User: A proline in a target loop has several binder side chains gathered around it. The target is a putative natural product biosynthesis protein from Pseudomonas, possibly one domain of it, and the binder is a 68-residue minibinder.

Target sequence: MSNFTQDGIRLPKRALPNLAILEQALKDNLPVGPSLRPYWHQLFDICPSLLKLDAPEGRSLLYSYLYWAARRPALPGWQFYLDVSRWLLLSPYRHRVSDEQLDILLDASALRWSDLDQGPAQAILLYRRGGEQLSLARKRGSHGRPLENPDPSLVELPTADFAWALLESNEIPAQPNWQTVPA

Starting binder: MNFTDKDYDEFEKSEVYQQFLKDKEKFNEALEKFDENDDDESKKELDEAQKKFFKSLDDIYEYWEERR

The predicted pose of the binder on its target:
């Protein structure tokens, strides 16, 4: 038995490969080839409304993101949706991106961290500029707590567009140790 | 990066954005042609359309960097 989905789609363990791997994948099968299809599903299955930005199949949008991302160092796998969010705000699609889409991607980032992280932290708290709520996810088995969207008034907020803080306890501190993704 | 709604409205009217829209359309058309034909000619057209499309993306990134 493998860890395939029913459709044969494999979820990548990292956000994206380096440029050389992307260039090879584009040469082998340009129309969302097997090496690229997991990224299509990983993004558009989570946030289908992004397809409206580049109807009907989102191919140009996906290729645009992958081109941008491939020129940068690989990120931890949990940061995939956060990285897409950062790119969207720099991209030609910025004017059509909604707060709802950014909120979905922020929540997905938190949940992906809870699935993948192997460090000692018990939870992650995520922030985006303009969000009405924070995103909080706890590691699986941590009393079965689902994704939560706590009130931003509970904490001192960062000045970045996106930030996260690792939590070592069940309580949200008033002054989280916010970290940001390098530009 | 604290661009305003006015900055984005100006971007939407810019020649850089209009060129991106044209390059994107040609890239999508080349993708469909290659899907249907899968021959050396359609692949060459796709490669050229892809280069122009990626160049237009770089121009957009530069547009914003110049206004930072």
């Amino acid at each position: 038995m493998s860890n395939f989905t029913q459709d044969g789609i494999r979820l990548p363990k990292r956000a994206l490969p380096n440029l050389a791997i992307l260039e090879q994948a584009l040469k082998d099968n340009l129309p969302v080839g097997p090496s690229l299809r997991p990224y299509w599903h990983q993004l558009f299955d989570i946030c289908p409304s992004l397809l409206k930005l580049d109807a009907p199949e989102g191919r140009s949008l996906l290729y645009s993101y992958l081109y941008w991302a491939a020129r940068r160092p690989a990120l931890p796998g949990w940061q995939f949706y956060l990285d897409v969010s950062r790119w969207l705000l720099l991209s030609p699609y910025r004017h059509r991106v909604s707060d709802e889409q950014l909120d979905i991607l922020l929540d997905a980032s938190a949940l992906r961290w809870s699935d993948l992280d192997q460090g000692p932290a018990q939870a992650i708290l995520l922030y985006r500029r303009g969000g009405e709520q924070l995103s909080l996810a706890r590691k699986r088995g941590s009393h079965g707590r689902p994704l939560e969207n706590p009130d931003p008034s509970l904490v001192e907020l960062p000045t970045a567009d996106f930030a996260w803080a690792l939590l070592e306890s069940n309580e949200i501190p008033a002054q989280p140790n916010w970290q940001t993704v390098p530009a | 990066m604290n661009f305003t709604d006015k900055d984005y409205d100006e971007f939407e009217k810019s020649e850089v954005y209009q060129q991106f829209l044209k390059d994107k359309e040609k890239f999508n058309e080349a993708l469909e042609k290659f899907d249907e034909n899968d021959d050396d000619e359609s692949k060459k057209e796709l490669d050229e359309a892809q280069k122009k499309f990626f160049k237009s993306l770089d121009d957009i990134y530069e547009y914003w960097e110049e206004r930072r």

How do they fit together?

Model: All structures and binding effects here come from prediction, and none from measurement. The proline is target P92, surrounded by binder F11, F20, L57 and I60. The binder's second and third helices also cover a target helix bearing R59, S60, Y63, S64 and Y67, while its first helix reaches target R94 and H95.

User: What happens with F to Y at position 27, in the binder's second helix?

Model: The replacement is predicted to be strongly deleterious. Binder F27 rests against target Y63, whereas the tyrosine variant has no reliable modelled placement. The added hydroxyl may lack room or a hydrogen-bond partner. The starting design remains the running best.

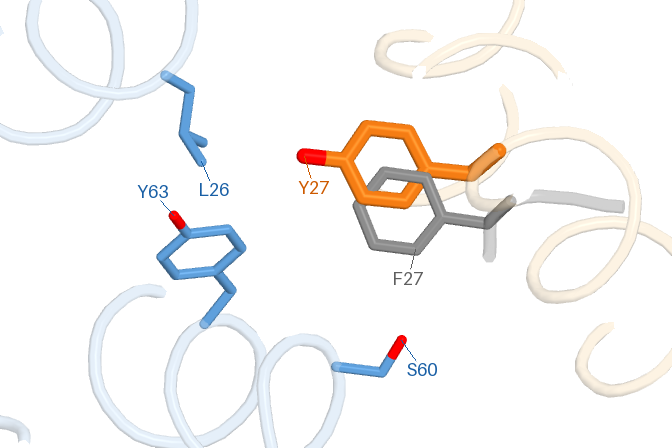
F to Y at binder position 27 near target L26, S60 and Y63, with the old side chain gray, the new one orange and target residues blue. Here and below, any dashes link polar atoms that lie close in one sampled model; some don't hold up in repeat predictions, and the text doesn't count them.

User: And E to K at position 12 together with L to E at position 57?

Model: Expect a large reduction in predicted affinity. In the first helix, binder E12 hydrogen-bonds to target H95; in the third, L57 lies against target S64 and P92. The variant cannot be placed with confidence. Reversing one charge and burying another could each be costly, but their effects cannot be separated.

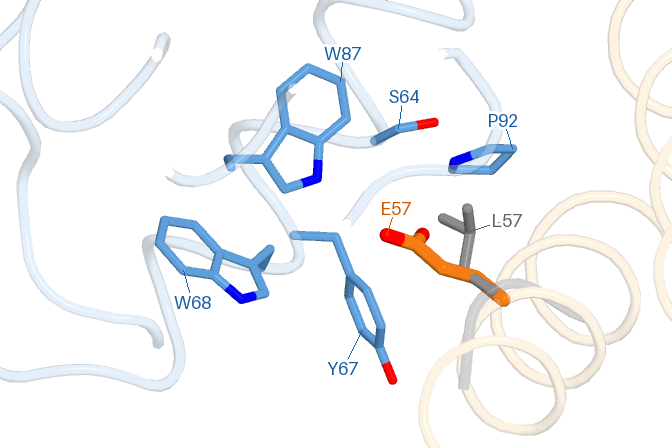
L to E at position 57, overlaid on the earlier pose, with target S64, Y67, W68, W87 and P92.

User: What about F to T at position 53, in the third helix?

Model: This is predicted to be highly deleterious. Binder F53 covers target S60, and with threonine no dependable pose emerges. A small polar side chain probably leaves the ring's space unfilled.

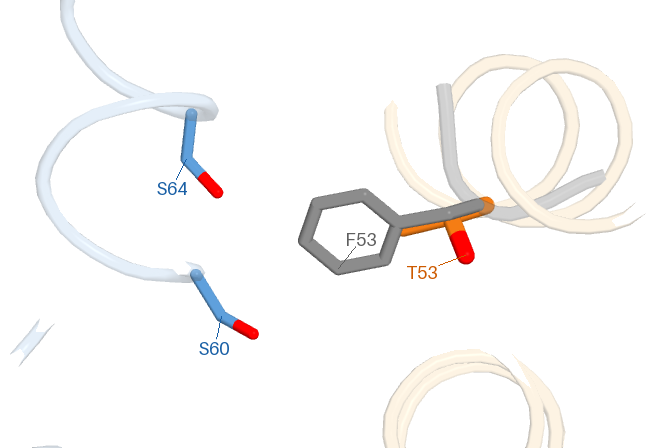
F to T at position 53, overlaid on the earlier pose, with target S60 and S64.

User: How does M to S at position 1 fare with Q to M at position 50?

Model: The pair is expected to enhance affinity greatly, and becomes the running best. Binder Q50, in the third helix, only grazes target L26 and L30, whereas M50 settles against L19, I21 and Y63. At the binder's tip, M1 has no consistent contact and S1 just brushes target R94 and D161.

The binder also shifts: its F27 gains target S60, F34 reaches P17 and L46 reaches L19, while F11 leaves P92. A flexible nonpolar methionine plausibly suits this greasy patch better than glutamine, though neither replacement is tested alone.

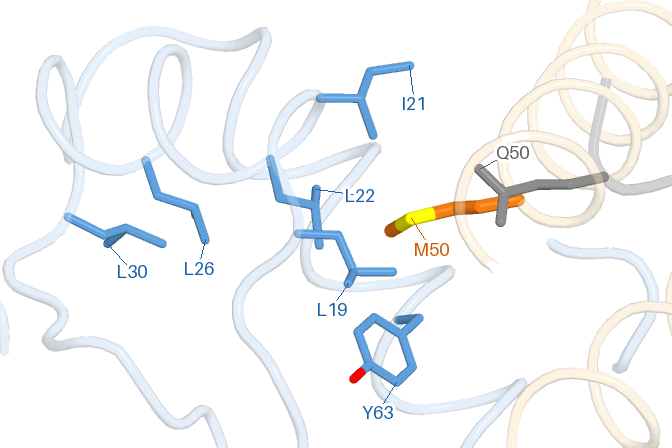
Q to M at position 50, with target L19, I21, L22, L26, L30 and Y63.

User: With S1 and M50 carried forward, what does F to I at position 53 do?

Model: It is expected to reduce affinity sharply. Like threonine, isoleucine gives no trustworthy pose in place of the ring over target S60. Hydrophobicity alone therefore seems insufficient. Both substitutes are smaller and branch close to the backbone, so size or shape may matter.

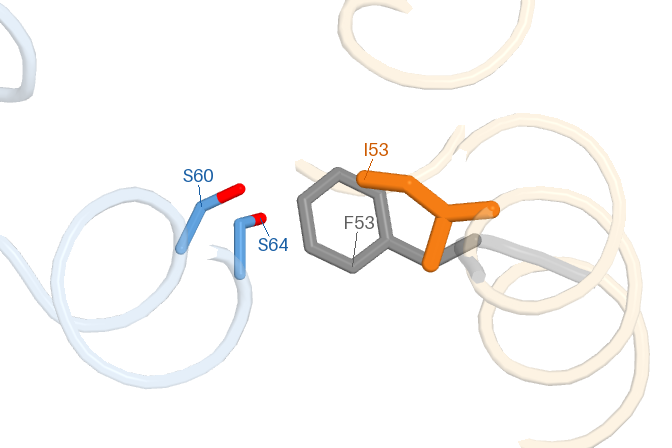
F to I at position 53, with target S60 and S64.

User: What about E to Y at position 36 plus K to D at position 43?

Model: Together they are predicted to be very deleterious. Binder position 36, in the second helix, makes no lasting contact either way. In the third helix, K43 leans on target L19, a contact D43 lacks. The pose moves, breaking the hydrogen bonds from binder E12 to target H95 and from N28 to S60, and parting L46 from L19. Lysine's long hydrocarbon stem may be missed, but the tyrosine could contribute too.

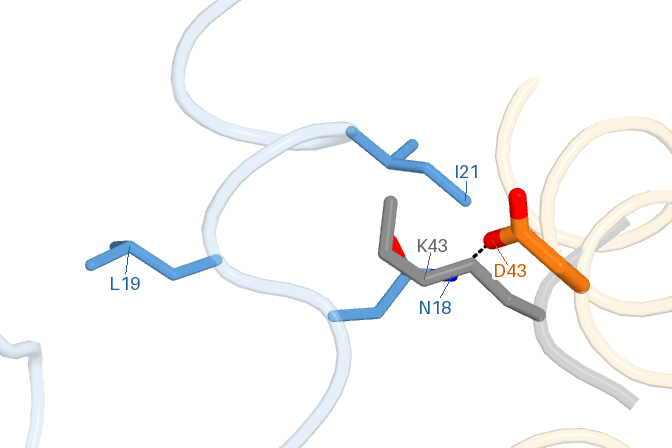
K to D at position 43, with target N18, L19 and I21.

User: And F to A at position 27?

Model: A large loss of affinity is expected. Binder F27 now spans target S60 and Y63, and the alanine variant finds no convincing placement. A methyl group presumably leaves a gap.

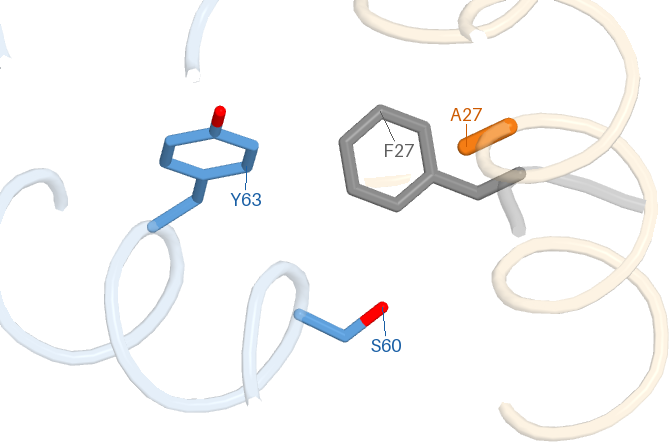
F to A at position 27, with target S60 and Y63.

User: Suppose F to S at position 34 comes with L to A at position 46?

Model: That variant is predicted to be severely deleterious. Binder F34, in the second helix, touches target P17, and L46, in the third, touches L19. After a shift, S34 meets target P31 and A46 only skims L30. Binder K24, L31 and F53 gain contacts, but M50 loses target L19 and Y63, and F54 loses I21. Shrinking two nonpolar side chains probably undermines this end of the interface, though their shares are unknown.

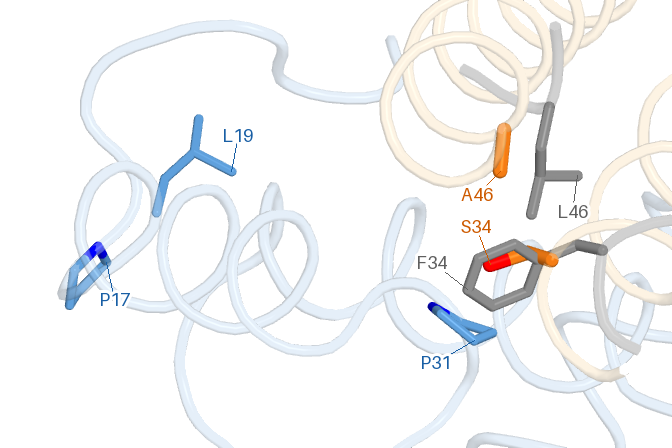
F to S at position 34 and L to A at position 46, with target P17, L19 and P31.

User: How about F to L at position 27?

Model: Leucine is expected to reduce affinity substantially. It keeps the phenylalanine's contact with target S60 but loses Y63, suggesting that the ring's reach and flat face matter.

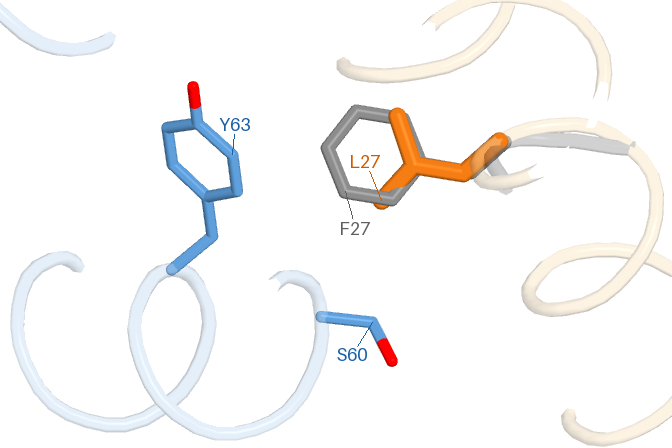
F to L at position 27, with target S60 and Y63.

User: What does F to Y at position 11 do, in the first helix?

Model: It is predicted to be beneficial, and this variant becomes the running best. Binder F11 has no stable contact in the preceding design. Y11 lies against target P92 and H95 and hydrogen-bonds to the P92 backbone, so its hydroxyl probably anchors the ring. As the pose adjusts, binder Y8 and Y17 gain target H95, and F20 gains Y93. The gain comes despite binder F34 leaving target P17, and L46 and M50 leaving L19.

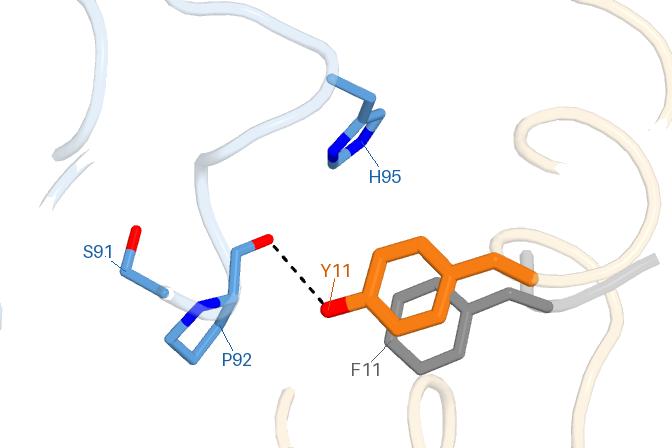
F to Y at position 11, with target S91, P92 and H95.

User: Keeping Y11 as well, what about D to F at position 47, in the third helix?

Model: The replacement is predicted to be neutral, so the running best stands. Binder D47 hardly reaches target K27, while F47 rests on E23 and L26. Binder K43 also gains a hydrogen bond to target N29, and F54 reaches L22. The contacts do not explain why these additions bring no clear benefit.

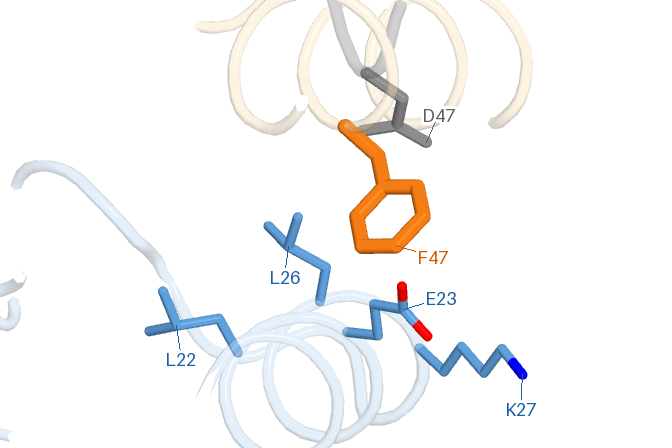
D to F at position 47, with target L22, E23, L26 and K27.

User: And Y to Q at position 8, in the first helix?

Model: Affinity is expected to fall. Binder Y8 lies against target R94 and H95, but glutamine retains only H95. New contacts from binder Y61 to target W87, and from W64 to L90 and the S91 backbone, do not compensate. A broad ring likely covers the arginine better.

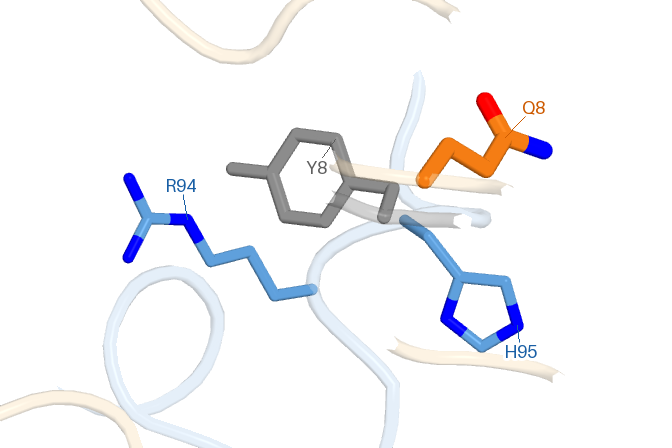
Y to Q at position 8, with target R94 and H95.

User: What of Y to V at position 17 with F to I at position 27, both in the second helix?

Model: The combination is predicted to be strongly deleterious. V17 touches target P92 in place of the tyrosine's H95, while I27 loses Y63 and scarcely meets S60. The binder shifts, bringing its N2 to target T159, A160 and D161, but Y8 and Y11 lose H95, and Y11 loses its backbone hydrogen bond. This fits the other results at position 27, although valine may share responsibility.

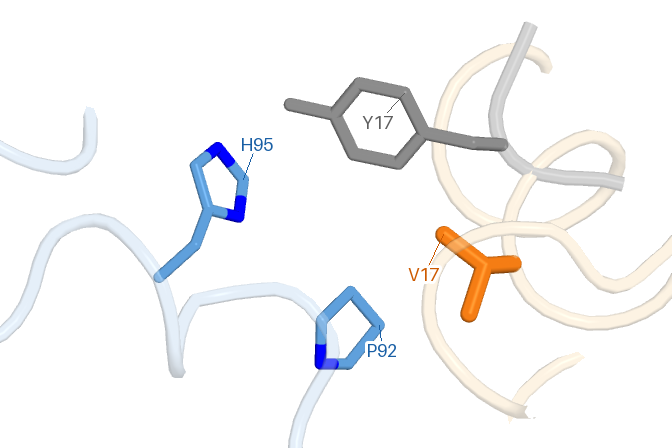
Y to V at position 17, with target P92 and H95.

User: And Y to Q at position 8 combined with F to E at position 27?

Model: This pair is expected to reduce affinity steeply. Binder Q8 again keeps only target H95. E27 trades packing on target S60 and Y63 for a salt bridge with R59. In the shifted pose, binder D35 loses its own bridge to R59, N28 its hydrogen bond to S60, and F20 its contact with Y93, despite new contacts for binder Y61, W64 and R68. The predicted loss exceeds that of Q8 alone, suggesting that glutamate adds to it.

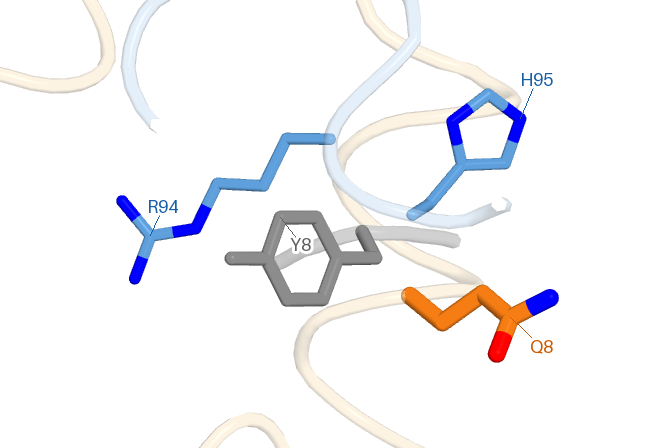
Y to Q at position 8, with target R94 and H95.

User: What about D to Q at position 47 with F to Y at position 54, both in the third helix?

Model: The predicted effect is neutral, and neither is carried forward. Binder Q47 meets target N29 and L30, where aspartate just grazes K27. Y54 keeps the phenylalanine's contacts with target L26 and Y67 but loses Y63, and binder Y8 leaves target R94. Both replacements may be tolerated, or their effects may cancel.

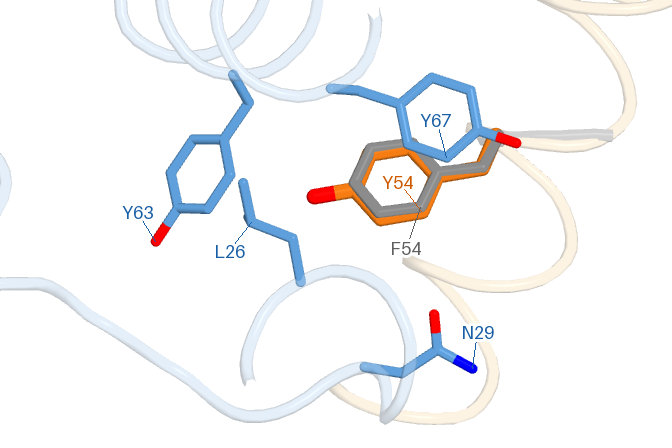
F to Y at position 54, with target L26, N29, Y63 and Y67.

User: Which design comes out best overall?

Model: The one with M to S at position 1, F to Y at position 11 and Q to M at position 50. It has a confidently modelled interface and is expected to enhance affinity greatly over the start.

Final binder: SNFTDKDYDEYEKSEVYQQFLKDKEKFNEALEKFDENDDDESKKELDEAMKKFFKSLDDIYEYWEERR

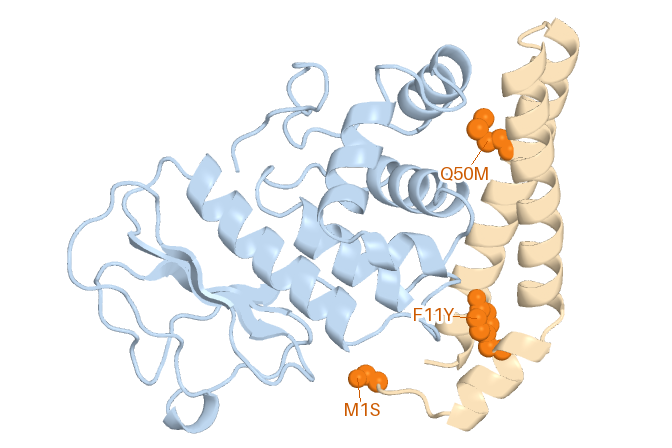
The whole final complex, with the target pale blue, the binder pale orange and side chains that differ from the start as orange spheres.

User: What does this target want from a binder?

Model: The predictions favor phenylalanine at binder positions 27 and 53, over target S60 and, for F27, Y63. At the target's P92 to H95 loop, they favor tyrosine at binder position 8 for packing and at 11 for a backbone hydrogen bond. Methionine at 50, near target L26, is favored in company with S1.

The best model also has nonpolar binder F20, L57 and I60 around target P92, and F54 against L26, Y63 and Y67. Salt bridges join binder K24, D35 and D58 to target D54, R59 and R71, and hydrogen bonds join binder N28 and Y61 to target S60 and W87, though none of these is tested alone.

The predictions disfavor every substitute tried at binder positions 27 and 53, even tyrosine at 27, and glutamine at 8. They also disfavor the paired changes that shrink F34 and L46, put charge at 57 while reversing it at 12, or combine D43 with Y36. Extra contacts at position 47 bring no clear predicted gain.